# Designing a minibinder against a GNAT family acetyltransferase

The target was an acetyltransferase (GNAT) family protein from Actinomycetes.

Target sequence: MLTLTRTDGYELCTDPDRIDVDRVHRWLSTEAYWARDRPYEVTARAIANSMVFGVYRPGDGIQVAFARVVTDRATVAWLSDVFVDPAERGRGLGGWLAATARDAVTELGVYRMLLATDDAHGVYAQVGFTSLAKPQNLMELMRPQPWVTPVTDKEPNRLRPLR

Starting binder sequence: MSLTEAQLSDIEILKYEIIDYMMDNPDLSPEVKERLDALLARLNEILEAAKDPEFANDPDWAAQAWADYLEIREQFEQIQEEVEEARR

Co-folded model of the target and the binder:
Amino acid sequence: MLTLTRTDGYELCTDPDRIDVDRVHRWLSTEAYWARDRPYEVTARAIANSMVFGVYRPGDGIQVAFARVVTDRATVAWLSDVFVDPAERGRGLGGWLAATARDAVTELGVYRMLLATDDAHGVYAQVGFTSLAKPQNLMELMRPQPWVTPVTDKEPNRLRPLR
Amino acid sequence: MSLTEAQLSDIEILKYEIIDYMMDNPDLSPEVKERLDALLARLNEILEAAKDPEFANDPDWAAQAWADYLEIREQFEQIQEEVEEARR
């Protein structure tokens, strides 16, 4: 378990019991393009099975940012669901989350950490991520998400930034 | 004098603020991205050097590192203002 405090009083903590699951669910299901309409139970299950990172505001302790890492804690990790409350942006919280997640994964001895982003490649490069050396070596099996309303055949969802 | 813990924290916070700004603004011009990358490189050099007690405890190095930090903060603010004005 890790707890870090910045000199301005923001606290980053990896205790899953501190995660405000309702708040994270609301952020991801309504404001994150990659997680639109994600049900509460899916968010709760993802949190329960991931390393989780929360940032908490000084004074009132309200959670203002979130990230999670999917990992076997041994061979591979996937940084996911990085989100900062829009009212708290501009304070370096997103970069702090990403760098802390990288360091936590590195401390476990995991040697490969992945993420997917539409538009933040240069920013994650500052955290240490690079483009895949062999992108053709990754394959996916894609199923329709059971909770997503079908997209009309004329208007595919278009998106946006990773947060 | 050496860099204080508060000063090192301020330097590290500025680094994360720049990273956060770039994450929130994915459509910045290549020129703006290059300027921001240069600021990050300077901050990373300061933070890496500060891990060596020979540098961190050298008052001449510490005074210069802090002055560089203040200049970098001012340059970051100028870049943000330029981007805001260009978006009108």

All structures and effects on binding described here were computed predictions, not measurements.

## The binder's second helix

The first variant made the substitution Asp37→Tyr in the binder's second helix, where the aspartate had no consistent contact with the target. Predicted binding improved greatly. The tyrosine lay against target Gly122, and binder Asp20 gained hydrogen bonds to the backbone of target Leu93 and Gly94. Glycine leaves its backbone exposed, and covering it with a flat ring may have helped seat the whole binder. This variant became the parent.

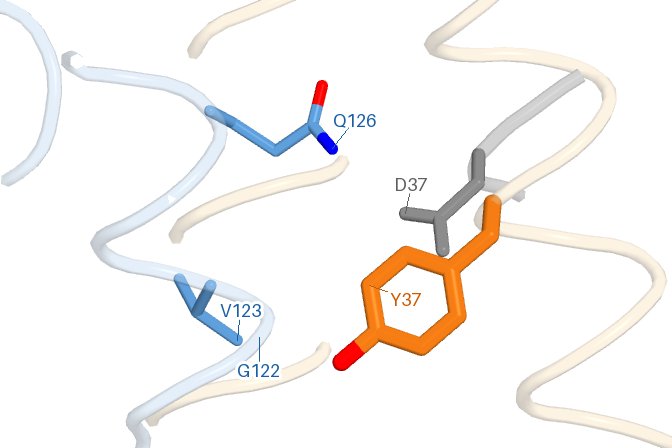
Asp37→Tyr near target Gly122, Val123 and Gln126, with the old side chain gray, the new one orange and target residues blue. Only one of the repeated predictions is pictured each time, with dashes for its possible hydrogen bonds; the text follows the consensus of the predictions, so the two can differ.

## Along the first helix

Tyr16→Trp enlarged a ring in the binder's first helix that rested on target Gly92, Gly95, Trp96 and Ala99. The model expected binding to fall sharply. Tryptophan reached Gln126 and Val127 but left Trp96, while binder Asp20 traded its hydrogen bonds to Leu93 and Gly94 for one to Gly92. The larger ring probably disturbed the fit against the target backbone.

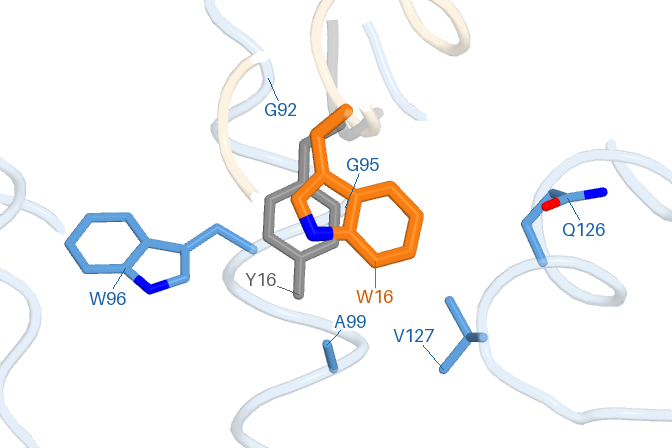
Tyr16→Trp with target Gly92, Gly95, Trp96, Ala99, Gln126 and Val127.

Ile13→Val trimmed a side chain that leaned on Arg6, in a strand of the target. Predicted affinity stood below the parent's. Valine still met Arg6, but binder Ser9 no longer nestled against target Thr7. Losing one carbon may have loosened this end of the interface.

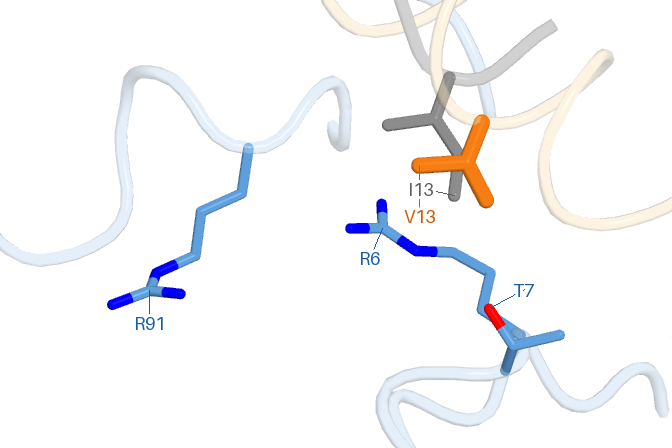
Ile13→Val beside target Arg6, Thr7 and Arg91.

Asp24→Ala removed an acid that only grazed Arg89 in a target loop. Carrying it, the binder was severely impaired in predicted binding, and the model could not place it reliably on the target. So faint a contact hardly explained the loss, though the negative charge may have mattered near the arginine.

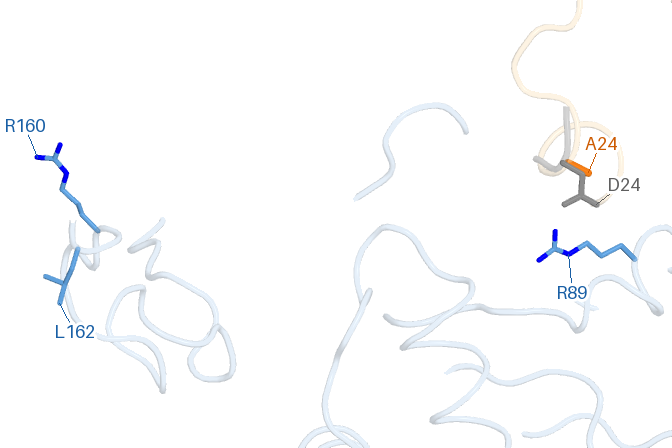
Asp24→Ala with target Arg89, Arg160 and Leu162.

The next variant combined Ala6→Gln, Ile13→Met and Asp24→Gln. In the parent, Ala6 brushed target Thr7, Ile13 lay against Arg6 and Asp24 skimmed Arg89. Predicted binding suffered. Gln6 and Gln24 made fuller contact with those same partners, and Met13 added Trp96, but the binder shifted. Its Ser9 lost hold of Thr7, and its Asp20 gave up the hydrogen bond to Leu93 while gaining bonds to the Gly90 and Arg91 backbone. The shift may have outweighed the added contacts, but no single substitution could be blamed.

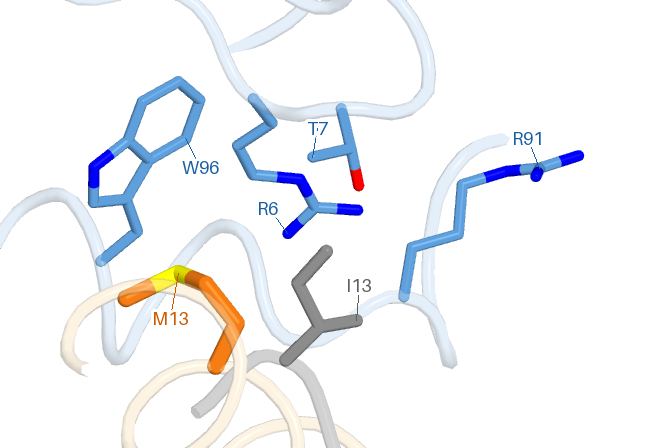
Ile13→Met with target Arg6, Thr7, Arg91 and Trp96.

Ser9→Ala removed a hydroxyl that hydrogen bonded to target Thr7. The model expected binding to hold. Alanine still touched Thr7, which suggested that the hydrogen bond was worth little, as is common when water can take a partner's place. The parent kept its serine.

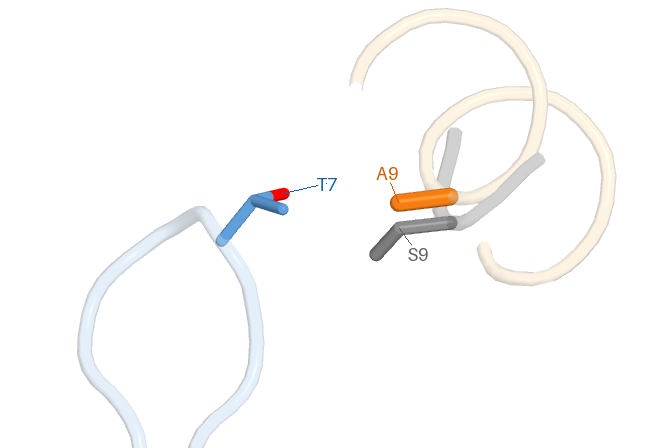
Ser9→Ala next to target Thr7.

## Between the target's helices

Ile19→Phe changed a first-helix residue that sat against target Val123 and Gln126. Predicted affinity rose above the parent's. The phenylalanine left Gln126 and touched Gly95 on one target helix and Val123, Tyr124 and Val127 on another, while binder Met23 gained contact with Ala120. The ring seemed to fill a largely nonpolar space between the helices. This variant, with Tyr37 and Phe19, became the parent.

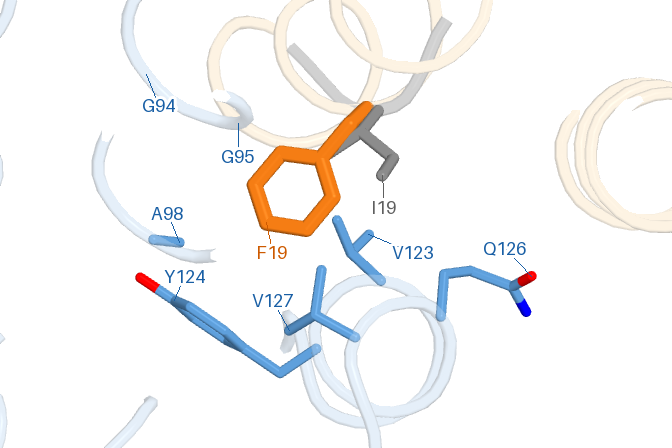
Ile19→Phe among target Gly94, Gly95, Ala98, Val123, Tyr124, Gln126 and Val127.

Phe19→Leu replaced that ring, which spanned Gly95, Val123, Tyr124 and Val127, with a branched side chain. The binder was heavily impaired in predicted binding. Leucine reached only Val123 and Gln126, just as isoleucine had. Hydrophobicity alone was apparently not enough, and the site seemed to need the ring's length and flat shape.

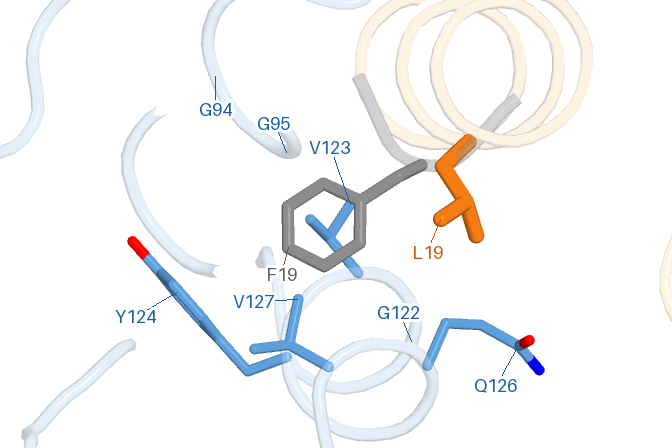
Phe19→Leu among target Gly94, Gly95, Gly122, Val123, Tyr124, Gln126 and Val127.

## The Gly92 to Ala99 surface and the binder's N-terminus

Tyr16→His put a smaller ring where tyrosine covered target Gly92, Gly95, Trp96 and Ala99. Predicted binding was essentially unaffected. Histidine kept those contacts except Ala99, and binder Phe19 picked up Gly94 and Ala98. A small, fairly polar ring could apparently cover the glycines well enough. With no clear gain, the parent stayed as it was.

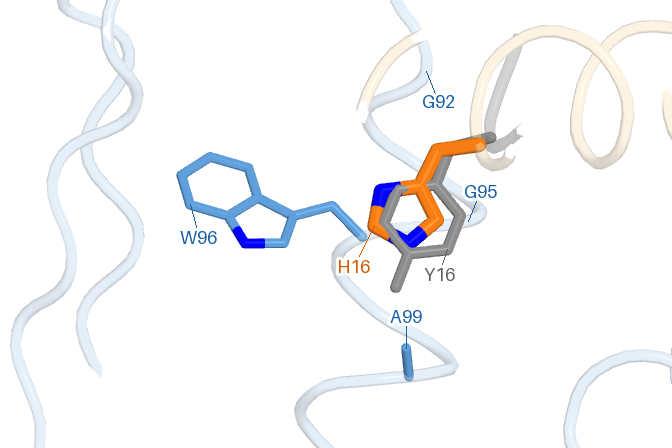
Tyr16→His over target Gly92, Gly95, Trp96 and Ala99.

Glu5→Pro altered a residue near the binder's N-terminus that had no lasting contact with the target. The model expected binding to stay about the same. Proline made no steady contact either, and helices often tolerate it in their first turn. The substitution was not carried forward.

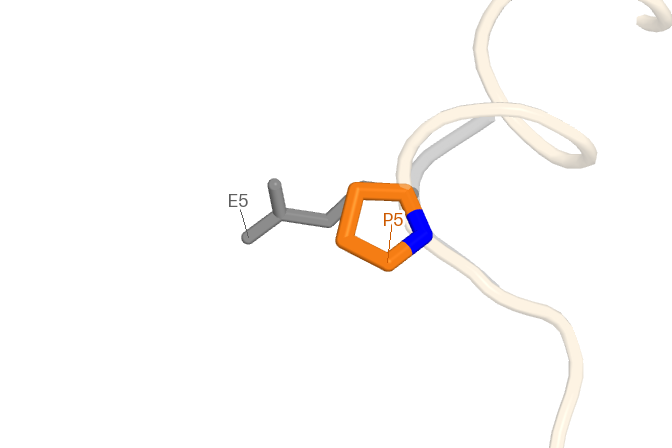
Glu5→Pro, with no target residue close enough to be drawn.

Tyr16→Phe took the hydroxyl off the ring lying over target Gly92, Gly95, Trp96 and Ala99. Predicted affinity stood level with the parent's. Phenylalanine touched the same residues, suggesting that the ring did the work and the hydroxyl added little. Tyrosine stayed.

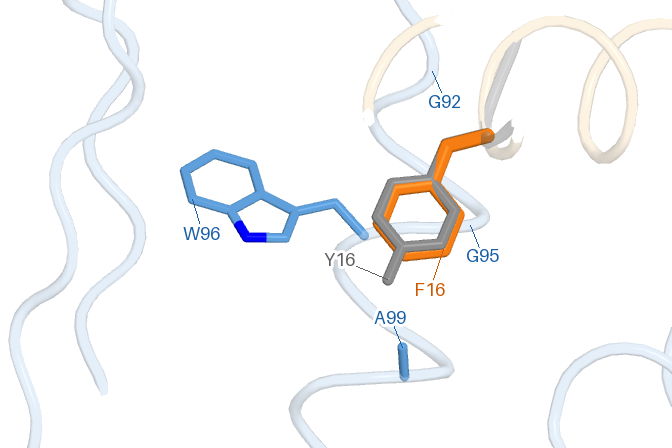
Tyr16→Phe over target Gly92, Gly95, Trp96 and Ala99.

Tyr16→Gln offered the same target surface a flexible amide in place of a ring. This binder was far weaker in predicted binding, and the model found no convincing arrangement for the complex. Since histidine had been tolerated, polarity alone was an unlikely cause. Taken together, the substitutions at position 16 pointed to a need for a flat ring smaller than tryptophan's.

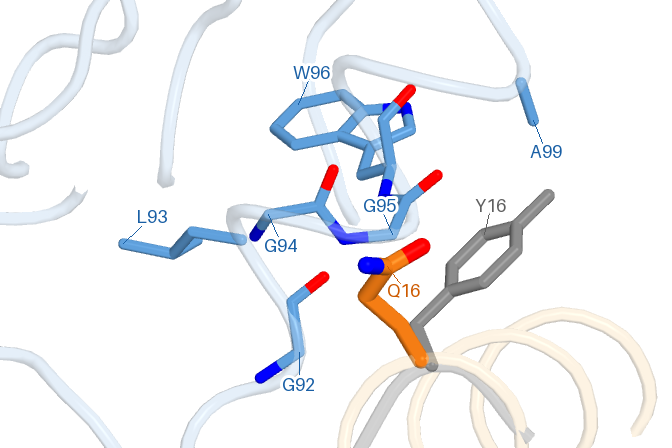
Tyr16→Gln, laid onto the parent's pose, with target Gly92, Leu93, Gly94, Gly95, Trp96 and Ala99.

## The edges at Arg6, Arg89 and Gln126

Ile13→Trp put a bulky ring system where isoleucine met target Arg6. Predicted binding suffered badly. Tryptophan kept Arg6 and added Gly92 and Trp96, and binder Asp24 formed a salt bridge with Arg89, but binder Ser9 lost all contact with Thr7. Every variant that changed Ile13 had weakened that contact, so isoleucine may have set the spacing at this end of the helix. The loss probably went beyond Ser9's hydrogen bond, which alanine had shown to be dispensable.

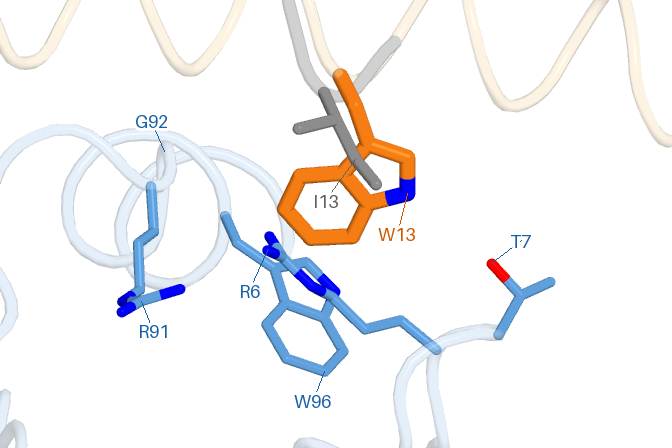
Ile13→Trp with target Arg6, Thr7, Arg91, Gly92 and Trp96.

Asp24→Glu lengthened the acid that lay just within reach of target Arg89. The model expected binding to hold. Glutamate settled against the arginine and formed a salt bridge, yet brought no clear gain, so aspartate stayed. Alongside the alanine result, this suggested that having a negative charge here mattered more than making a close ion pair.

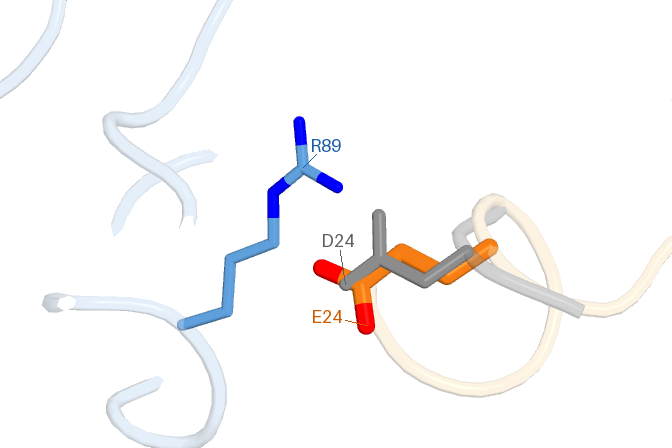
Asp24→Glu facing target Arg89.

Another variant combined Ser9→Glu, Glu17→Met and Leu40→Met. In the parent, Ser9 hydrogen bonded to target Thr7, Glu17 lay along Arg91, and Leu40, in the second helix, touched Gln126. Predicted affinity stood above the parent's. Glu9 reached Arg6 and hydrogen bonded to both the side chain and backbone of Thr7, while the methionines kept their predecessors' partners. Elsewhere, binder Phe19 gained Gly94, Asp24 formed a salt bridge with Arg89, and Asn44 hydrogen bonded to the Gln126 backbone. Firmer anchoring at the edges was a plausible reason, though no substitution could be credited alone. All three were kept.

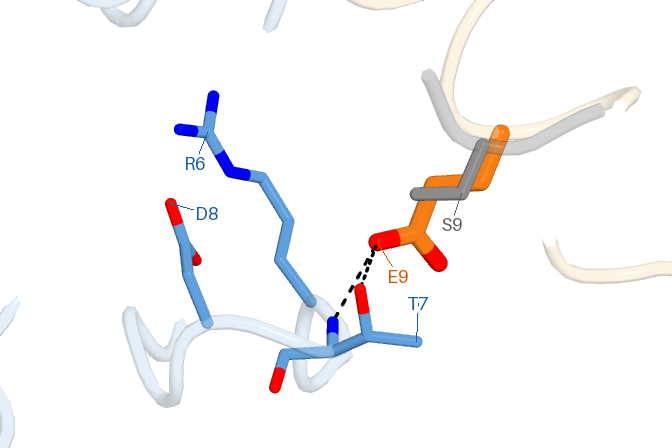
Ser9→Glu beside target Arg6, Thr7 and Asp8.

## What the target wants from a binder

That last variant was the best overall, carrying Ser9→Glu, Glu17→Met, Ile19→Phe, Asp37→Tyr and Leu40→Met. Its predicted binding was far better than the starting design's, and its interface was modelled with confidence.

Final binder sequence: MSLTEAQLEDIEILKYMIFDYMMDNPDLSPEVKERLYALMARLNEILEAAKDPEFANDPDWAAQAWADYLEIREQFEQIQEEVEEARR

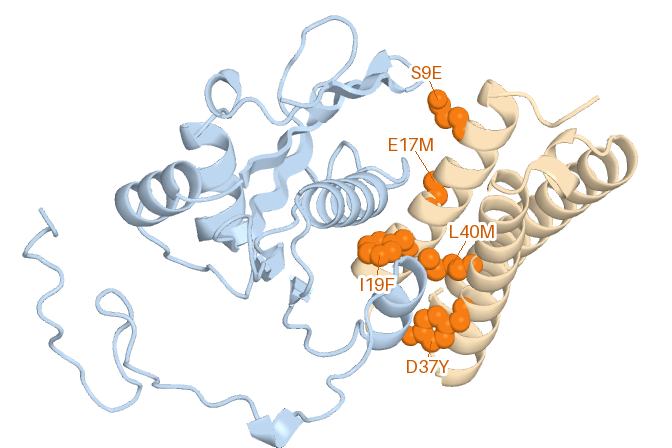
The final complex, with the target pale blue, the binder pale orange and side chains that differ from the start as orange spheres.

The predictions favored aromatic rings over the target's glycine-rich surfaces: tyrosine at binder position 37 against Gly122 and Val123, phenylalanine at 19 between Gly95 and the Val123 to Val127 stretch, and tyrosine, phenylalanine or histidine at 16 over Gly92, Gly95 and Trp96. Among these, binder Asp20 hydrogen bonded to the target backbone from Gly92 to Gly95, and Met22 and Met23 covered Val123, although none of the three was varied.

At the edges, the predictions favored isoleucine at 13 against Arg6 and an acid at 24 near Arg89. Glu9, Met17 and Met40 were supported only as a set. The choices to avoid were tryptophan at 13 or 16, valine at 13, glutamine at 16, a branched aliphatic residue at 19 and alanine at 24. Extra contacts did not reliably improve predicted binding, particularly when a larger side chain gained them at the expense of its neighbors' fit.